The target is a Bacteroides protein containing a domain like the N-terminal domain of the DNA mismatch repair protein MutS. Its site combines a largely hydrophobic helical surface with strands and loops bearing aromatic and basic side chains.

Target sequence: MTSKDFIEAEAGNNGSIILYREGLFWKAYEKSAYAVCTQIKPLKAIKRRLKSLGGSEIVSVGFPCKHEQKYIGFLEHMETMPDRLVLRTLKPIDGQRFEEWKQELSSEHSVVGRRDACVQNLSRSDIPHGELIVRIRMFNLAESTPMDCILFVNELKKML

Starting 63-residue minibinder: NVEEYADMLYQGFFEIRNSIESPELKREFEEAKERFMERAIRLFEREEEEEEEEEEEGGESNQ

Folding the sequences together gives this model.
Amino acid sequence: MTSKDFIEAEAGNNGSIILYREGLFWKAYEKSAYAVCTQIKPLKAIKRRLKSLGGSEIVSVGFPCKHEQKYIGFLEHMETMPDRLVLRTLKPIDGQRFEEWKQELSSEHSVVGRRDACVQNLSRSDIPHGELIVRIRMFNLAESTPMDCILFVNELKKML
Amino acid sequence: NVEEYADMLYQGFFEIRNSIESPELKREFEEAKERFMERAIRLFEREEEEEEEEEEEGGESNQ
């Protein structure tokens, strides 16, 4: 599916959370992402501008498939497929509040003046994703505290 | 608290994943991340169990 397909699937959505399996994550877009963040758990929303859509923006959130029962196990399942879930929200989704929430995400990222390097520099060679993966593999968990792990991941984000 | 720590790690990894456009690197990242999370969660759970055992063992020792 493309980003356009995700946006179209969310058109008219006022009571559903639609999840797509992407690798090891369940991923929600737009209104579904808003519903997850405001009704389930305040996960961090990621907003990307897409040139293929004329500069339109798309918002997503994700959580690990392993944690499905914890996050959505209590919700009414309206559709269940291996790569797609449709769940009933706890409250109706207010489309105007979703748009306001989405706009707030964009303005805070733009104010920084420098975005995460990954978005601005993806077209070039100064992003060391290969090294980032090696560092994840080499991290010494056996001698780490939970805080050490969190700090480690935050340092990885700085490499982008 | 295990859940809270795991959620924080997953959120950080989700941000990093979205920065990767190469399908091959994204796949490698997901594999490395999964291994990391499995080990981290087991470590956090073991640490939590040891705290509970210390409380019971302390009471058991002084019962």
């Amino acid at each position: 599916m493309t980003s356009k397909d995700f946006i179209e699937a969310e058109a008219g959505n006022n009571g559903s959370i639609i999840l797509y399996r992407e690798g090891l994550f369940w991923k929600a877009y737009e209104k579904s992402a808003y519903a997850v963040c405001t009704q389930i758990k305040p996960l961090k929303a990621i907003k990307r501008r897409l040139k293929s859509l004329g500069g339109s923006e798309i918002v997503s959130v994700g959580f690990p498939c392993k944690h499905e029962q914890k996050y959505i196990g209590f919700l009414e399942h309206m559709e269940t497929m291996p790569d797609r879930l449709v769940l009933r929200t706890l409250k109706p989704i207010d489309g105007q509040r979703f748009e306001e929430w989405k706009q707030e995400l964009s303005s805070e990222h733009s104010v920084v003046g420098r975005r995460d390097a990954c978005v601005q520099n993806l077209s070039r060679s100064d992003i060391p994703h290969g090294e980032l993966i090696v560092r994840i593999r080499m991290f010494n968990l056996a001698e780490s505290t939970p805080m050490d792990c969190i700090l480690f991941v935050n340092e990885l984000k700085k490499m982008l | 608290n295990v859940e809270e720590y795991a959620d924080m790690l997953y959120q950080g990894f989700f941000e990093i994943r979205n920065s990767i456009e190469s399908p091959e690197l994204k796949r490698e990242f997901e594999e490395a991340k999964e291994r990391f999370m499995e080990r981290a969660i087991r470590l956090f759970e073991r640490e939590e169990e040891e705290e509970e055992e210390e409380e019971e063992e302390g009471g058991e020792s002084n019962q």

All structures and binding changes here are computed, not measured. Each round makes swaps in the current lead, initially this minibinder.

## Round 1

Binder S19 hydrogen-bonds to target H129 and touches L160; binder E55 has no steady contact. Briefly, what do S to H at position 19 and E to S at position 55 do?

Result: Predicted binding barely changes, so neither is kept. Binder H19 retains target L160 but loses the hydrogen bonds, which appear dispensable.

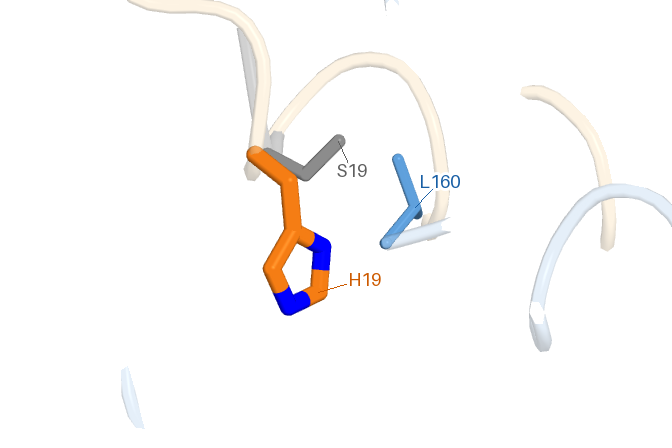
S to H at position 19 near target L160, with the old side chain gray, the new orange and the target blue. Dashes in these pictures mark polar contacts in a single prediction; the text counts only contacts that most of the models share.

## Round 2

Binder Q11 hydrogen-bonds to target K44's backbone, and binder E15 pairs with target K157. How does binding shift with Q to Y at position 11 and E to Y at position 15?

Result: It hardly shifts in the model; the lead stays. Binder Y11 grazes target L43, while binder Y15 lies against target K157 and L160, perhaps offsetting the lost polar bonds.

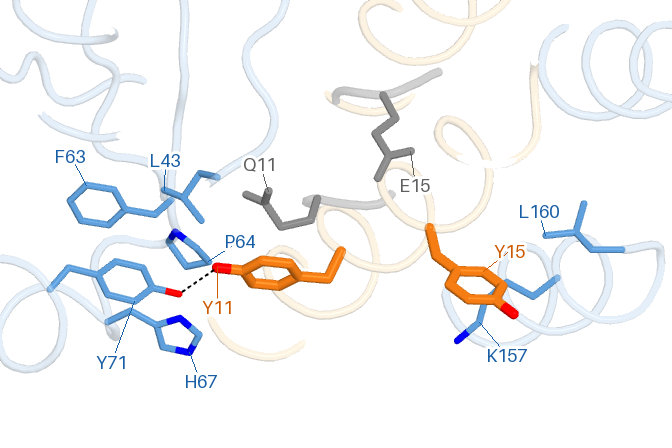
Tyrosine swaps at positions 11 and 15, with target L43, K157 and L160.

## Round 3

Binder Y5 touches target P146 and I150; binder F36 sits among target I136, F139, L141, C149 and F152. Could Y to F at position 5 and F to L at position 36 weaken binding?

Result: Yes, weaker binding is predicted, and both are dropped. The variant cannot be placed reliably, so contacts offer no explanation.

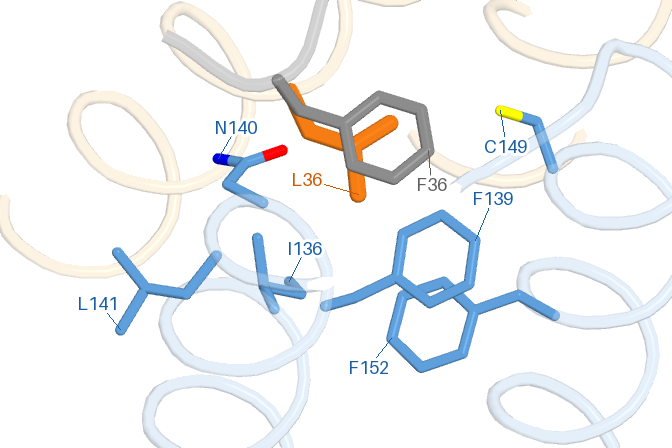
F to L at position 36, near target I136, F139 and F152.

## Round 4

Binder S19 bonds to target H129, and binder K33 grazes target F25 and I136. Do S to H at position 19 and K to A at position 33 improve binding?

Result: Yes, a large predicted improvement makes this the current lead. Binder H19 meets target H109 and L160, binder A33 grazes target I136, and contacts form elsewhere with target G23, R48 and G62. Since histidine brought no gain in round 1, removing a long, charged lysine from hydrophobic surroundings may matter more, though it is never tested alone.

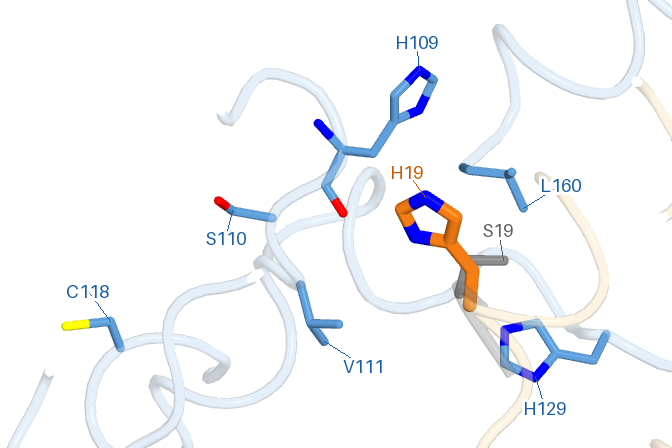
S to H at position 19, near target H109, H129 and L160.

## Round 5

Binder E15 now forms salt bridges with target K44 and K157; binder I20 touches target H129. What do E to Y at position 15 and I to T at position 20 do?

Result: They sharply impair predicted binding and are dropped. No reliable placement emerges. Tyrosine was tolerated in round 2, so either isoleucine matters or the glutamate may count for more in this lead.

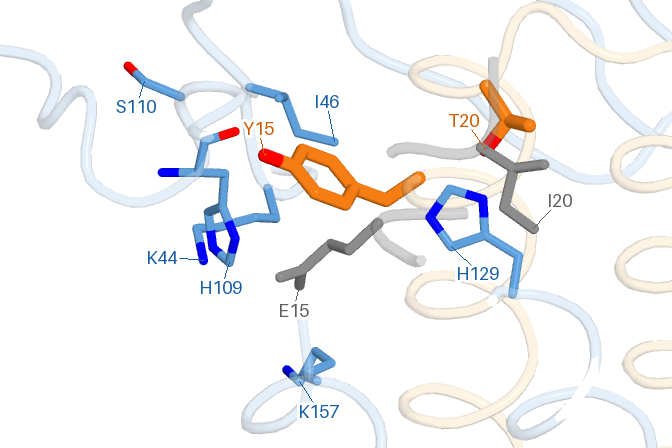
E to Y at position 15 and I to T at position 20, overlaid on the earlier pose near target K44, H129 and K157.

## Round 6

Binder Y10 touches target F25, P64 and H67; binder H19 meets target H109 and L160. Which way does binding move with Y to A at position 10 and H to S at position 19?

Result: Far downward in the model; the lead stays. Binder S19 regains a bond to target H129, but binder A10 keeps only target P64. Losing the ring is a plausible cause.

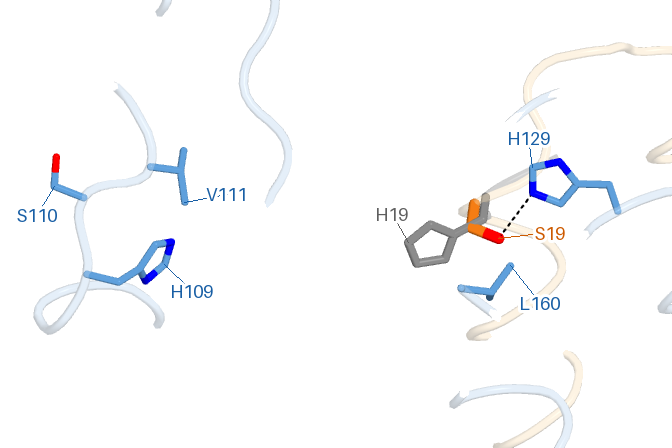
H to S at position 19, near target H109, H129 and L160.

## Round 7

Binder E34 touches target L24 and pairs with K66; binder L43 grazes target L141 and S144. Could E to D at position 34 and L to M at position 43 weaken binding?

Result: Unlikely; it is predicted to stay similar, and neither is kept. Binder D34 preserves both contacts and binder M43 rests against target L141, as suits conservative swaps.

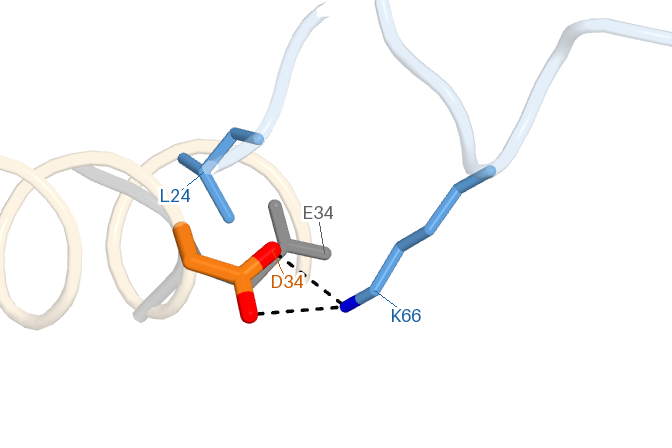
E to D at position 34, beside target L24 and K66.

## Round 8

Binder A6 has no steady contact; binder N18 hydrogen-bonds to target K27 and, through its backbone, to R48. Are A to I at position 6 and N to T at position 18 an improvement?

Result: Yes, predicted binding improves, and both join the current lead. Binder I6 brushes target H67, while binder T18 keeps only the bond to target R48. These contacts do not readily explain the gain.

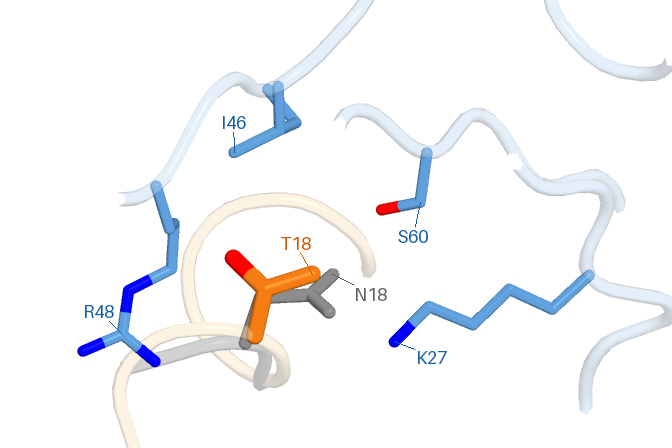
N to T at position 18, near target K27 and R48.

## Round 9

Binder Y5 touches target P146 and I150; binder E21 pairs with target R48. What follows from Y to Q at position 5 and E to D at position 21?

Result: Little predicted effect; the lead stays. Binder Q5 retains target I150 and binder D21 keeps the salt bridge, suggesting the ring is optional.

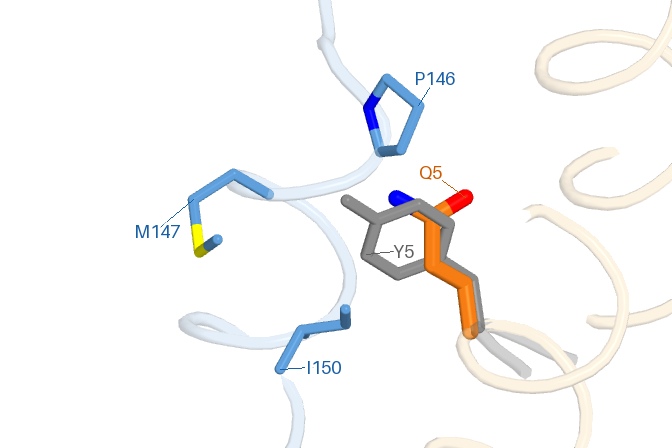
Y to Q at position 5, near target P146 and I150.

## Round 10

Binder F13 contacts target I136 and V153; binder F29 contacts target I133 and I136. How does binding shift with F to D at position 13 and F to Y at position 29?

Result: It is predicted to fall steeply, and both are dropped. Binder D13 touches target F25 instead, binder Y29 keeps only target I133, and binder R17 loses its salt bridge to target E22. Added charge and polarity probably suit this hydrophobic patch poorly.

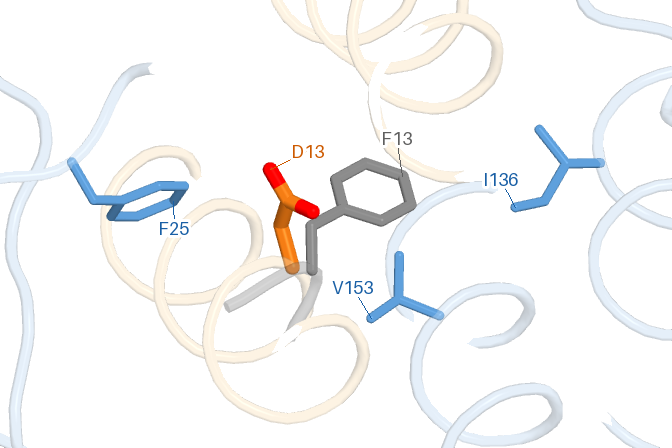
F to D at position 13, with target F25, I136 and V153.

## Round 11

Binder E30 lies against target G23 and L24; binder F36 fills the hydrophobic pocket. Could E to P at position 30 and F to V at position 36 weaken binding?

Result: Yes, greatly in the model, which finds no dependable arrangement; the lead stays. Proline may disrupt the binder's second helix, and valine may underfill the pocket.

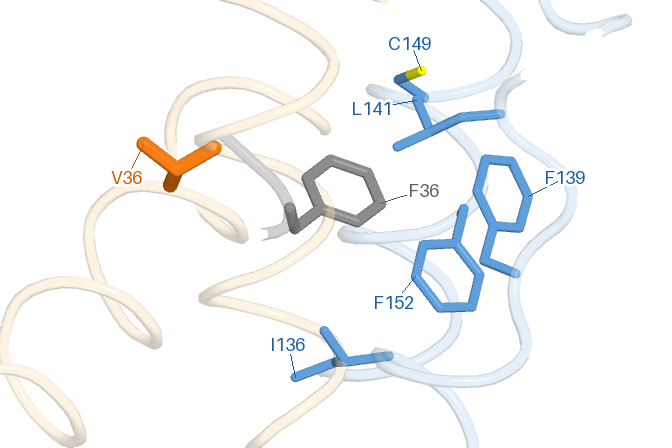
F to V at position 36, overlaid on the earlier pose near target F139 and F152.

## Round 12

Binder I16 touches target L156, K157 and L160; binder L25 grazes target H129 and I133. Do I to W at position 16 and L to Y at position 25 improve binding?

Result: No, a predicted regression, and both are dropped. Binder W16 adds target I127, H129, L132, M159 and a bond to L156's backbone, while binder Y25 leans on target H129. The richer contacts leave the loss unexplained.

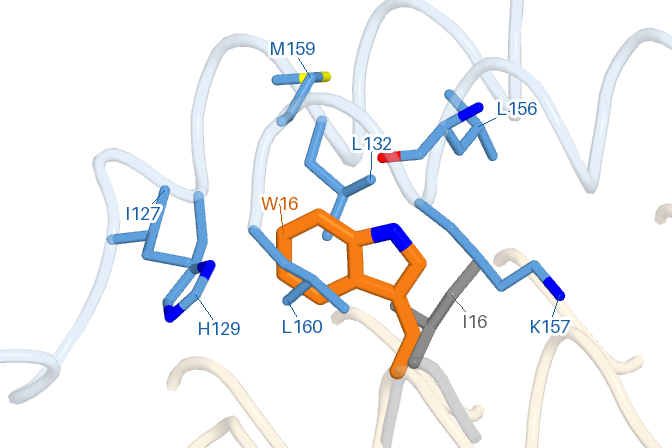
I to W at position 16, among target L132, L156 and L160.

## Round 13

Binder L9 contacts target C149, I150 and V153; binder L43 skims target L141 and S144. What do L to K at position 9 and L to P at position 43 do?

Result: Little to predicted binding; the lead stays. The binder shifts, its P43 has no steady contact, and its Y5 and M8 leave target I150. A salt bridge from binder K9 to target D148 may compensate.

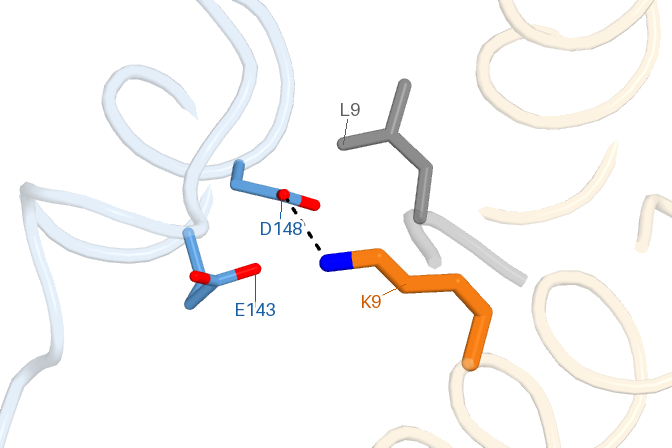
L to K at position 9, near target E143 and D148, with the old binder overlaid on the new pose.

## Round 14

Binder E28 grazes target I133 and R137; binder F36 occupies its pocket. Does binding shift with E to H at position 28 and F to L at position 36?

Result: Not appreciably in the model, and neither is kept. Binder H28 meets target I133, and binder L36 retains target F139 and F152. Leucine seems adequate in this pairing, despite round 3.

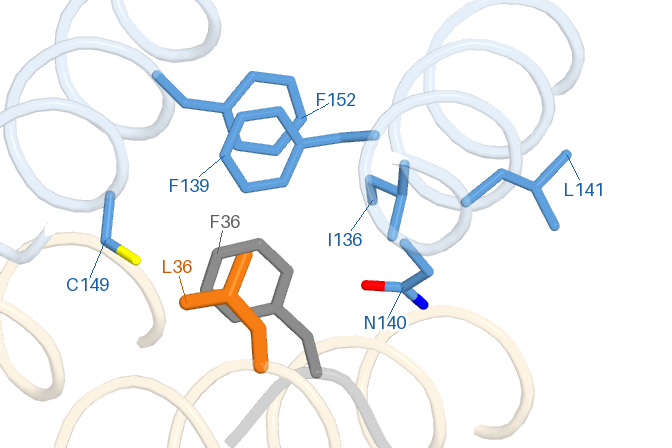
F to L at position 36, with target F139, L141 and F152.

## Round 15

Binder Y10 touches target F25, P64 and H67; binder L43 skims target L141 and S144. Could Y to F at position 10 and L to V at position 43 weaken binding?

Result: Yes, it is predicted to weaken; the lead stays. Binder F10 loses target F25, while binder V43 contacts target L141. Position 43 tolerated other swaps, so the missing hydroxyl is the likelier cause.

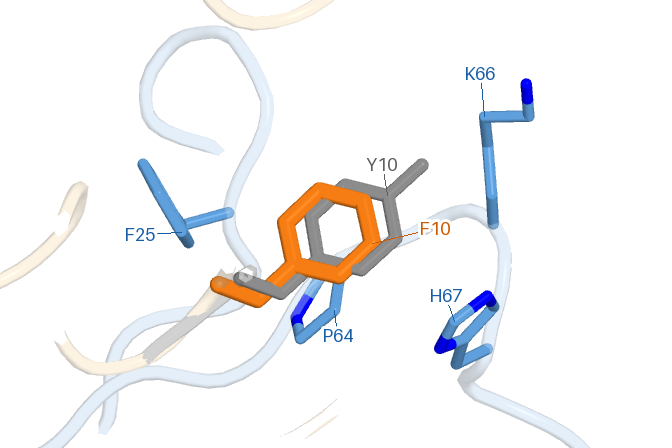
Y to F at position 10, near target F25, P64 and H67.

## Round 16

Binder E30 touches target G23 and L24; binder F36 sits in the pocket. Are E to K at position 30 and F to Y at position 36 an improvement?

Result: No, a large predicted regression, and both are dropped. With no trustworthy structure, charge reversal and a buried hydroxyl both remain possible causes.

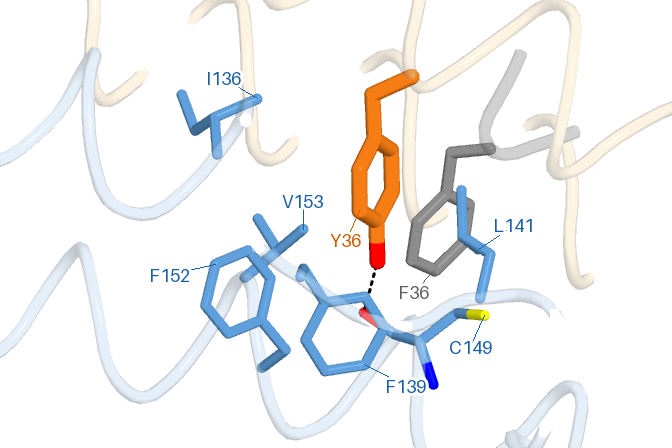
F to Y at position 36, among target F139, C149 and F152.

## Round 17

Binder E28 brushes target I133 and R137; binder A40 brushes target L141. What do E to M at position 28 and A to Q at position 40 do?

Result: Predicted binding holds level; the lead stays. Binder M28 settles against target I133 and binder Q40 grazes target L141 and C149. Contacts lost by binder F13 and F44 may cancel any gain.

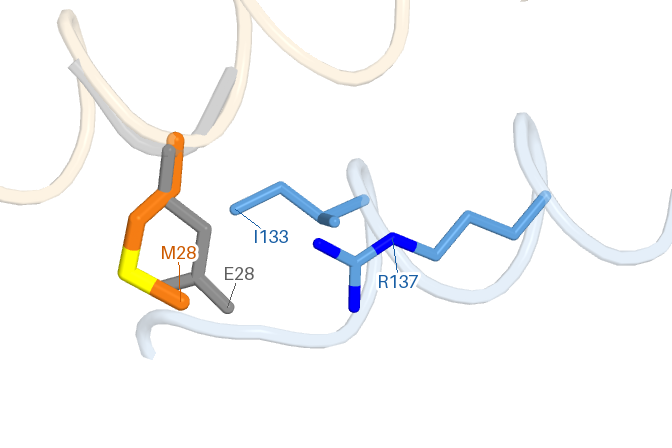
E to M at position 28, beside target I133 and R137.

## Round 18

Binder F29 contacts target I133 and I136; binder E30 contacts target G23 and L24. How does binding shift with F to I at position 29 and E to R at position 30?

Result: Sharply downward in the model, and neither is kept. Binder I29 loses target I136, and binder R30 only grazes target G23. Either change could loosen the second helix's hold.

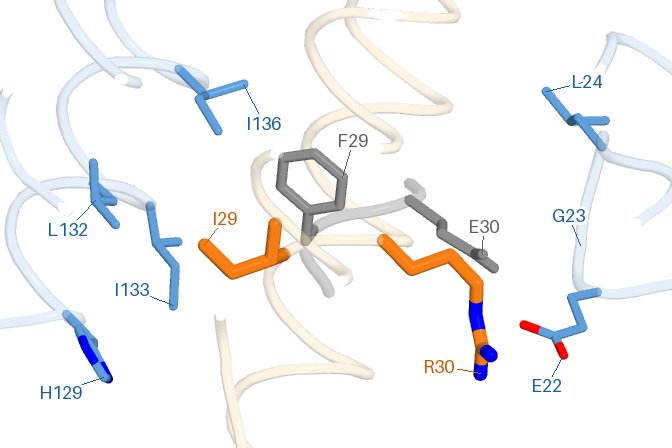
F to I at position 29 and E to R at position 30, with target G23, L24, I133 and I136.

## Round 19

Binder Y10 touches target F25, P64 and H67; binder F14 covers target F25, K27, I46, V61 and G62. Could Y to E at position 10 and F to L at position 14 weaken binding?

Result: Yes, a large loss is predicted; the lead stays. Binder E10 bonds to target F63's backbone, and binder L14 only skims target K27 and I46. This surface probably prefers broad aromatic rings.

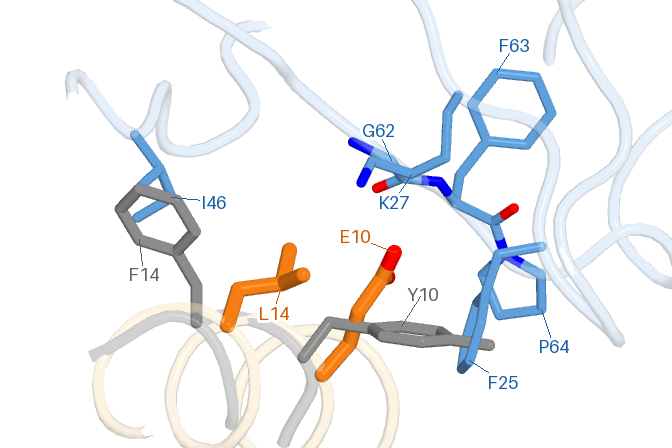
Y to E at position 10 and F to L at position 14, with target F25, K27, I46 and F63.

## What the target wants

The best design comes from round 8 and is predicted to bind far better than the start. It carries A to I at position 6, N to T at position 18, S to H at position 19 and K to A at position 33.

Final sequence: NVEEYIDMLYQGFFEIRTHIESPELKREFEEAAERFMERAIRLFEREEEEEEEEEEEGGESNQ

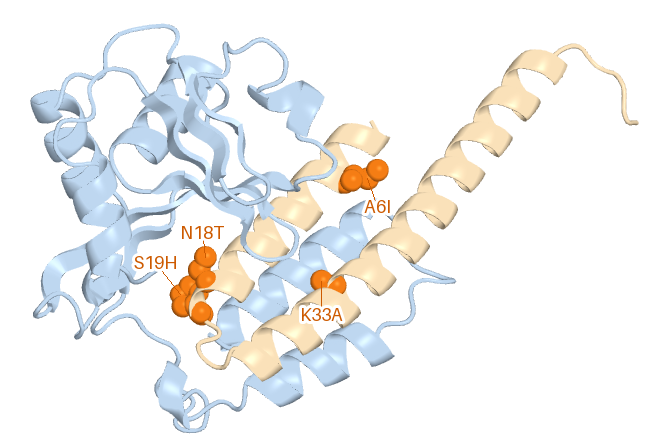
The final complex, with the target pale blue, the binder pale orange and the changed side chains as orange spheres.

Because swaps came in pairs, single-position preferences are inferences. On the binder's first helix, the predictions favor tyrosine at 10 and phenylalanine at 14 around target F25, with hydrophobic F13 and I16 facing the target's helices. Acidic binder residues at 15 and 21 complement target K44, K157 and R48. Binder I6 with T18 is favored as a pair, as is H19 with the small A33.

On the binder's second helix, the predictions favor phenylalanine at 29, glutamate at 30 and a sizeable nonpolar side chain at 36, where phenylalanine is the safest choice. Binder positions 28, 40 and 43 look more forgiving. The predictions argue against stripping rings from 10 and 14, adding polarity at 13, 29 or 36, placing proline or positive charge at 30, and assuming that extra contacts from a bulkier residue at 16 mean tighter binding.